A phenylalanine in a surface loop is the landmark of this site, which spans that loop and the helices beside it on an archaeal DUF3800 domain-containing protein. The binder is a 124-residue nanobody.

Target: MDLDGYNDTTTSFFTLDACDGELATQIMRVLSLNKDEIESSWKQLLSDFPKIETRLRTQGIETPDVRMSINWDDAMILFTCSLEINNQQRPIQLGEQLSKERFGRFPWGNGSATKYLIEFLRPNKSLKDSKEAYDGMMKLIVKLDSFCQSEPLGDAKYANGLGGLTICGILDKNEAHELRKFFTGRMWSVSADEPLDGGVRDAIKHLVLILKSAERRGLGVMLRSHS

Starting nanobody: QVQLQESGGGLVQAGGSLRLSCAASEHDSRIVLSGWFRQAPGKEREFVAAIELKYGITYYADSVKGRFTISRDNAKRTQYLQMSSLKPEDTAVYYCAAARLFWDLDEPEDYNYWGQGTQVTVSS

Folding the sequences together gives this model.
Amino acid sequence: MDLDGYNDTTTSFFTLDACDGELATQIMRVLSLNKDEIESSWKQLLSDFPKIETRLRTQGIETPDVRMSINWDDAMILFTCSLEINNQQRPIQLGEQLSKERFGRFPWGNGSATKYLIEFLRPNKSLKDSKEAYDGMMKLIVKLDSFCQSEPLGDAKYANGLGGLTICGILDKNEAHELRKFFTGRMWSVSADEPLDGGVRDAIKHLVLILKSAERRGLGVMLRSHS
Amino acid sequence: QVQLQESGGGLVQAGGSLRLSCAASEHDSRIVLSGWFRQAPGKEREFVAAIELKYGITYYADSVKGRFTISRDNAKRTQYLQMSSLKPEDTAVYYCAAARLFWDLDEPEDYNYWGQGTQVTVSS
């Protein structure tokens, strides 16, 4: 199935970006705090991870250690500070074609391949301990799909400063590696009710290619949606 | 601010059943995970069960698998823990909790909101 060939512009388009998943986790724990708790934790976070301050200053932020002074939404902060970049300050490519590093627009579930997998993956009951392995795999898919909240983080139409992207979820390098192992292992099967012939297999094949690229580089992955 | 309130605890004989409820005082669309923890005297608070709210996927500690069922009311502001085949070892204060991040579902520090707890005592 060609994920790039689906021509329904009313559905979401999805990308997977290389990220520092452990740093992303620490950033999100702080950003999810209530307003009266956030500033001290934010200052401590920048002290513990100088990379954050560097990234924000490079973008012209004059007081990066004061969260309320940064007129960006949480998604833009998370993306900017955790995205993995190469020596030329460009995002690390996880695919072989620039226009196809993107996860694409899946022809079901408003474009979401991860939602399709959540709906139509099943345990491989012919294997010992398949239920436990399936539960572990499903936990990682759900975390990639919606780790931050029930809706994607960020606002594509954010008007109060810098925004305009949305983040679905993040896996750190170990989680990405474990998910790839579950997929390439024989621990799953496909629901008899699958609406797209070969859809689960195709979504897994594409995701495995991206996860292997991240794994080779020791990187996490961030799923973003684009409306 | 969201406040959680447990109910349904009490004394029950071994082999019996009990249903705990957890009501939220208001809706918070940022909550992605609801769960139950328990704490027996002299022990650390331990994970019991959780339900992920977007897809309704449930998770259980090994010690309660097959005996306990977590569920959520259609109103989305009340969750339940159905406990069956209760053992004296299940005696504890049970806490409901909610999280804004789906991170480590069995780690108490990842939960933002907590109830005050309800006692469950299982007599032999």

Numbering is sequential along each chain, with no antibody scheme. Nobody has measured binding here, so every structure and outcome below is a computed prediction.

## Mutant 1: V32→F and L105→F

With V32→F and L105→F in place, predicted binding is far weaker than for the starting design. V32 in CDR1 rests against the target's C148 and Q149, and L105 in CDR3 against its K139. The mutant cannot be placed reliably. One or both spots may lack room for a ring, and the start remains the working design.

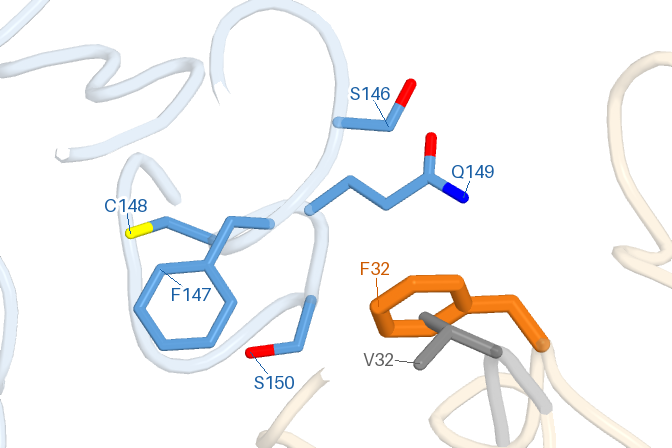
V32→F near the target's C148 and Q149, with the old side chain gray, the new one orange and target residues blue. Throughout, dashed lines are the polar contacts of just the one model drawn; the description keeps to bonds found in a majority of the models.

## Mutant 2: R30→V and R100→H

Introduce R30→V and R100→H and what you get is a steep decline in predicted binding. R30 in CDR1 only grazes the target's C148 and Q149, while R100 in CDR3 hydrogen-bonds to its N34. With no dependable model of the mutant, these modest contacts don't explain so large a drop. Both arginines stay.

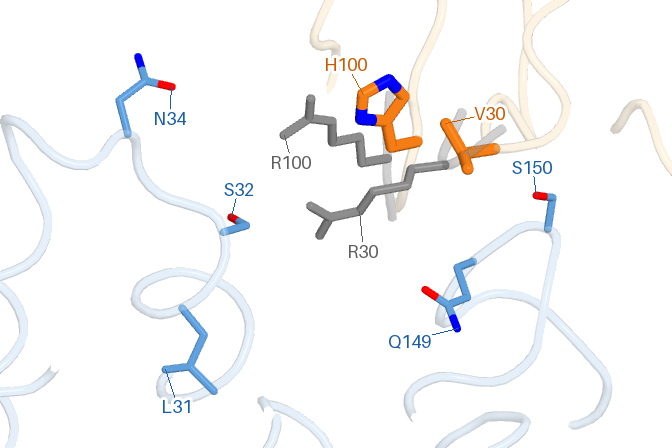
R100→H and R30→V with the target's S32, N34, Q149 and S150.

## Mutant 3: Y55→T and F102→V

Assuming the binder acquires Y55→T and F102→V, the complex is expected to be much less stable. Y55 in CDR2 lies against the target's I118 and hydrogen-bonds to its D145. F102 in CDR3 nestles among the target's V142, K143 and F147, with a backbone-to-backbone hydrogen bond to F147. No convincing binding mode survives, probably because short, branched side chains cannot fill the space of these rings. Neither replacement is kept.

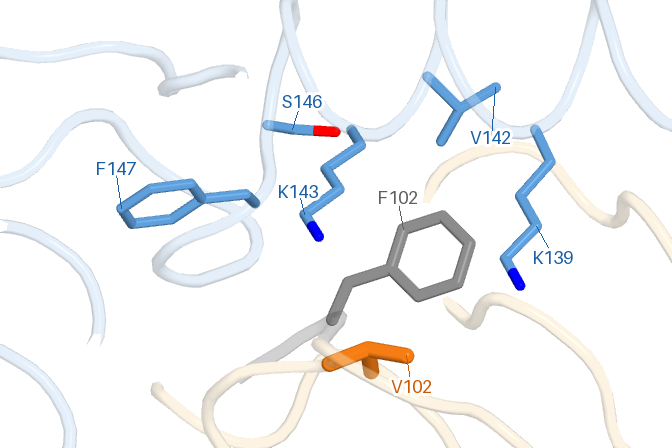
F102→V, laid onto the earlier pose, with the target's V142, K143 and F147.

## Mutant 4: S29→M and L101→Y

According to the prediction, S29→M and L101→Y make the binder better at holding the target. Position 29 in CDR1 keeps its backbone hydrogen bond to the target's S150. In CDR3, Y101 retains leucine's contacts with the target's M28, S32 and C148 and also reaches F147. The binder's F102 picks up the target's K139, while W103 loses its hydrogen bond to the target's T25 and its packing against K143.

The broader ring at 101 plausibly covers this largely nonpolar patch better, though methionine may contribute too. This becomes the working design.

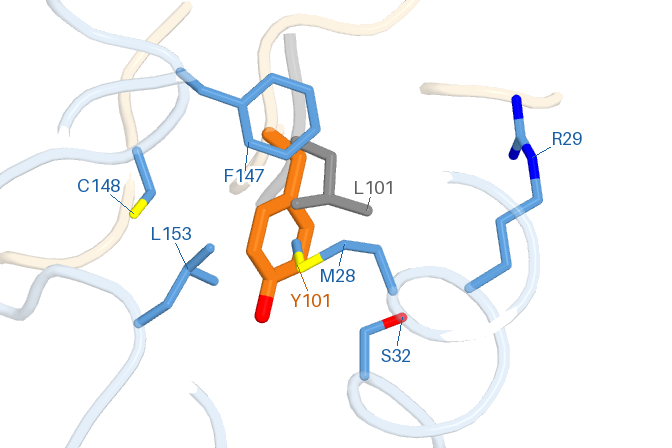
L101→Y beside the target's M28, S32, F147 and C148.

## Mutant 5: K54→L and Y101→E

Following K54→L and Y101→E, the binder is predicted to bind far less tightly, and its placement becomes uncertain. K54 in CDR2 forms a salt bridge with the target's D145 and a hydrogen bond with S146, and leucine can make neither. Glutamate at 101 would bring a charge against the target's M28 and F147. Either could be costly, and both are dropped.

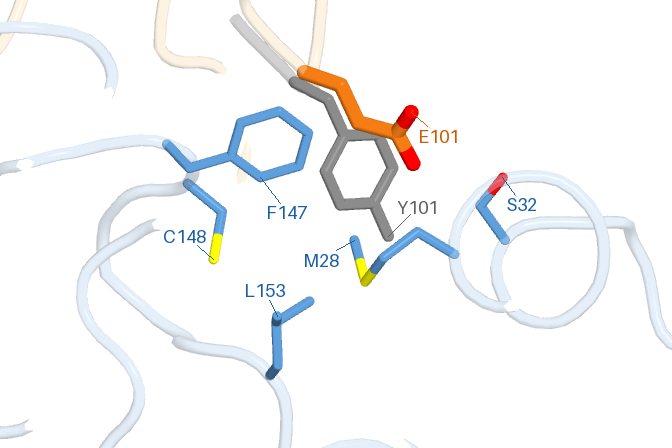
Y101→E, overlaid on the earlier pose, near the target's M28, F147 and C148.

## Mutant 6: R30→N and Y55→V

With R30→N and Y55→V in place, modelled binding is much weaker than for the working design, with no trustworthy pose. R30 merely brushes the target's Q149, S150 and E151. Y55 touches the target's K115 and I118 and hydrogen-bonds to D145, a bond valine cannot supply. That makes Y55 the likelier culprit, although both replacements of R30 have now accompanied a collapse too. The working design stands.

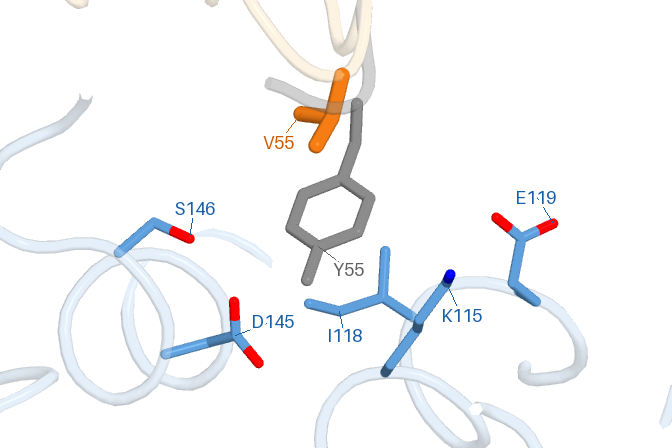
Y55→V, placed on the earlier pose, with the target's K115, I118 and D145.

## Mutant 7: I57→F and E107→R

Introduce I57→F and E107→R and the prediction is an improvement in binding. In CDR2, isoleucine hardly reaches the target's M138 and V142, whereas F57 settles against both and against I118. The binder's Y55 trades packing against the target's K115 and D145 for V142. In CDR3, E107 has no lasting contact, and R107 ends up near the target's R29, a like charge.

The binder's K54 also nears the target's K115, and its K65 loses a salt bridge to the target's D135. Since these charge changes look unfavorable, better filling of the hydrophobic patch is the likelier source of the gain. Both replacements carry forward.

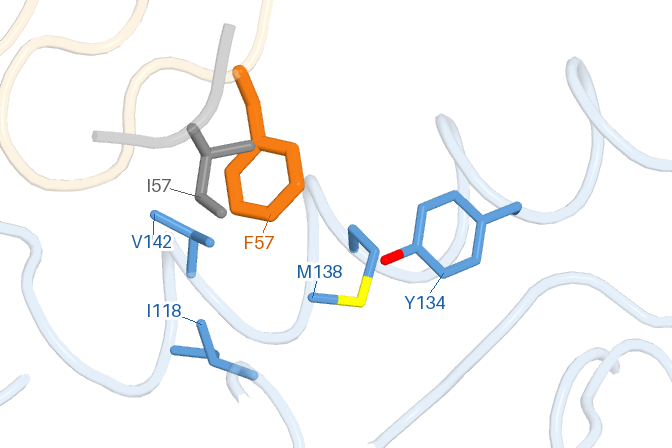
I57→F against the target's I118, M138 and V142.

## Mutant 8: F57→G and D104→Y

Assuming the binder acquires F57→G and D104→Y, the modelled complex is far less stable and has no reliable geometry. Glycine removes the ring covering the target's I118, M138 and V142. D104 in CDR3 sits near the target's E175, so tyrosine might ease repulsion, but it also adds bulk. I suspect the uncovered patch, though the effects can't be separated. Neither is kept.

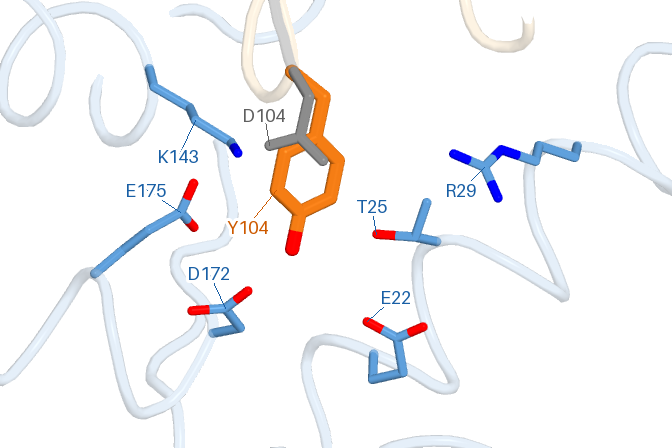
D104→Y, superimposed on the earlier pose, near the target's R29, K143 and E175.

## Mutant 9: K54→R and F57→L

According to the prediction, K54→R and F57→L leave the binder worse at holding the target. R54 only skims the target's S146, Q149 and S150, without lysine's hydrogen bond to S146. L57 keeps the target's M138 but lets go of I118 and V142. Preserving charge and hydrophobicity is apparently not enough when shape changes, so K54 and F57 stay.

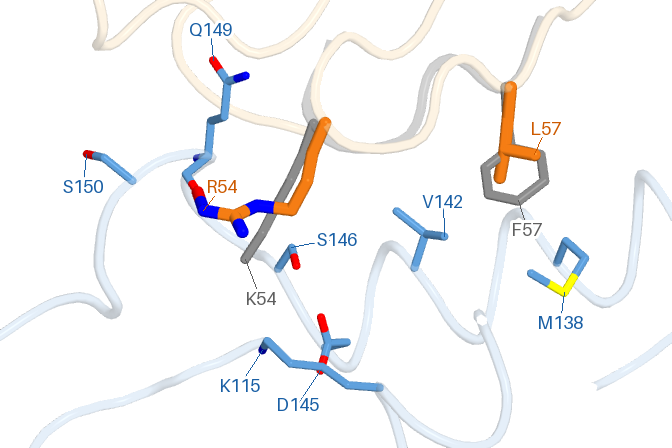
K54→R and F57→L with the target's M138, V142 and S146.

## Mutant 10: E52→F and Y59→H

Following E52→F and Y59→H, both in CDR2, the binder is expected to bind less tightly. F52 keeps glutamate's contact with the target's V142 and adds K139, but H59 loses tyrosine's hold on K139. The binder's K54 also loses its hydrogen bond to the target's S146, while K65 gains a salt bridge with the target's E132. The new contacts seem not to repay the losses, and the pair is discarded.

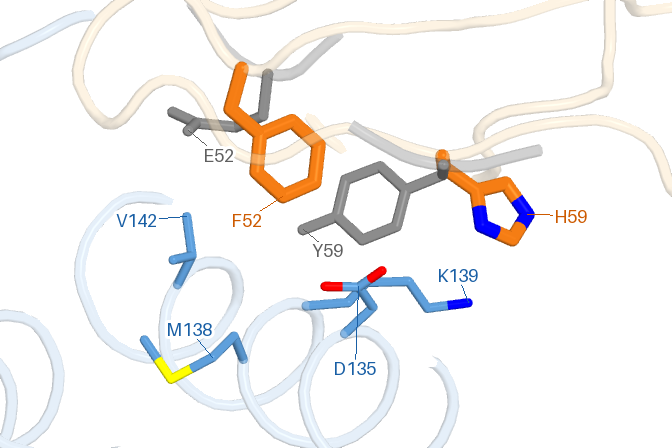
E52→F and Y59→H beside the target's K139 and V142.

## Mutant 11: Y59→F and F102→L

With Y59→F and F102→L in place, predicted binding is about the same as for the working design. F59 still leans on the target's K139, suggesting the hydroxyl is dispensable. L102 gives up the target's K139 but keeps V142, K143 and F147, including the backbone bond, which needs no particular side chain. The working design is unchanged.

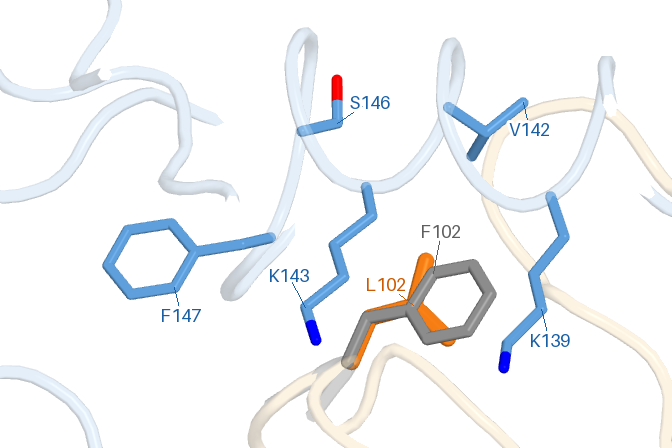
F102→L among the target's V142, K143 and F147.

## Mutant 12: Y55→H and F102→W

Introduce Y55→H and F102→W and you get a decline in computed binding. H55 still meets the target's I118 and V142 but lacks the hydrogen bond to D145. W102 has the same partners as phenylalanine. The lost bond is the simplest explanation, though crowding by tryptophan remains possible. Neither replacement is adopted.

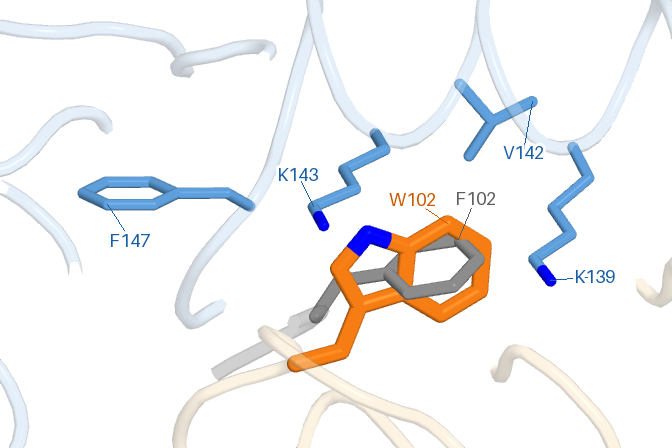
F102→W with the target's K139, V142, K143 and F147.

## Mutant 13: V32→A and W103→G

Assuming the binder acquires V32→A and W103→G, the complex is predicted to be more stable. A32 touches the target's C148 in place of Q149. W103 lies against the target's T25, M28 and F147, with a backbone hydrogen bond to K143, while G103 scarcely meets K143. The binder's Y101 lets go of the target's C148, Y101 and R107 both gain packing against the target's R29, and R100 hydrogen-bonds to the target's N34.

Losing tryptophan's contacts would ordinarily hurt. Perhaps less bulk, or glycine's flexibility, lets CDR3 settle more comfortably. This is the new working design.

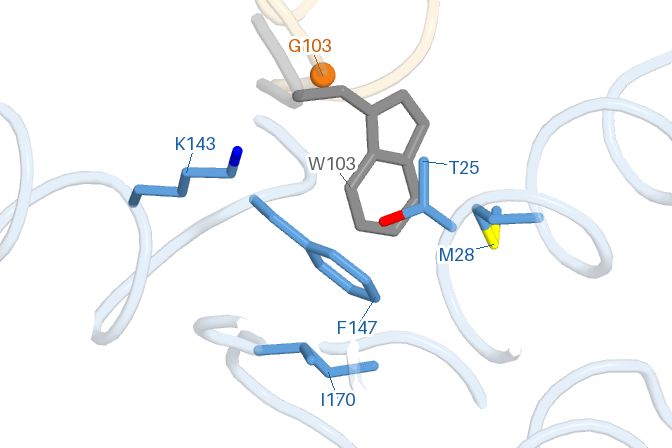
W103→G near the target's T25, M28, K143 and F147.

## Mutant 14: R100→Q and Y101→F

According to the prediction, R100→Q and Y101→F make the binder no better or worse at holding the target. Q100 lacks arginine's hydrogen bonds to the target's N34 and S32 backbone. F101 keeps the target's M28 and R29 but loses S32, and the binder's D104 loses a salt bridge to the target's K143. These polar contacts may be worth little, perhaps because water can replace them. The working design stays.

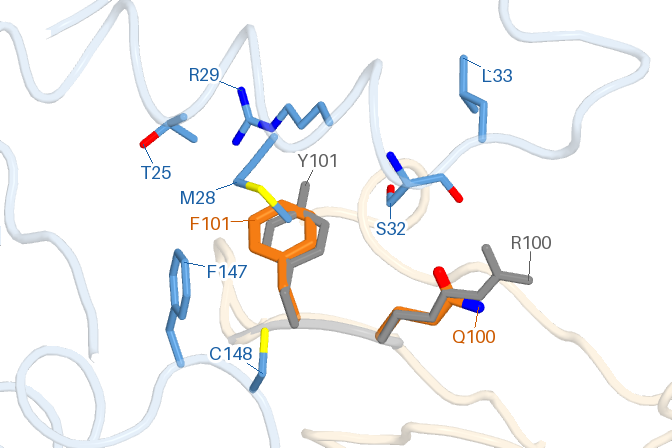
Y101→F and R100→Q with the target's M28, R29 and S32.

## What the target wants

The best design is mutant 13, carrying S29→M, V32→A, I57→F, L101→Y, W103→G and E107→R. Its interface is confidently modelled, and it is predicted to bind far better than the start.

Final nanobody: QVQLQESGGGLVQAGGSLRLSCAASEHDMRIALSGWFRQAPGKEREFVAAIELKYGFTYYADSVKGRFTISRDNAKRTQYLQMSSLKPEDTAVYYCAAARYFGDLDRPEDYNYWGQGTQVTVSS

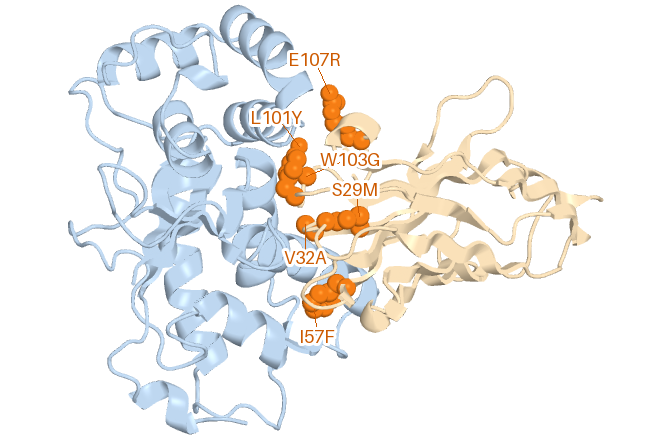
The final complex, with the target pale blue, the binder pale orange and side chains that differ from the start as orange spheres.

Replacements always come in pairs, so single-position preferences are inferences. In CDR2, the predictions favor phenylalanine at 57 over the target's I118, M138 and V142, and tyrosine at 55 to share that patch and hydrogen-bond to D145. They also favor lysine at 54 beside the target's S146 and a six-membered ring at 59 against its K139.

In CDR3, they favor an aromatic residue at 101 against the target's M28 and R29, and phenylalanine or leucine at 102, with its backbone bonded to the target's F147. Small residues suit binder positions 32 and 103, at least together, and 100 appears to accept glutamine.

The predictions argue against shrinking 55 or 57, valine at 102, a negative charge at 101, and added bulk at 32 and 105 together. R30 is safest left alone, since both mutants that replace it fare poorly.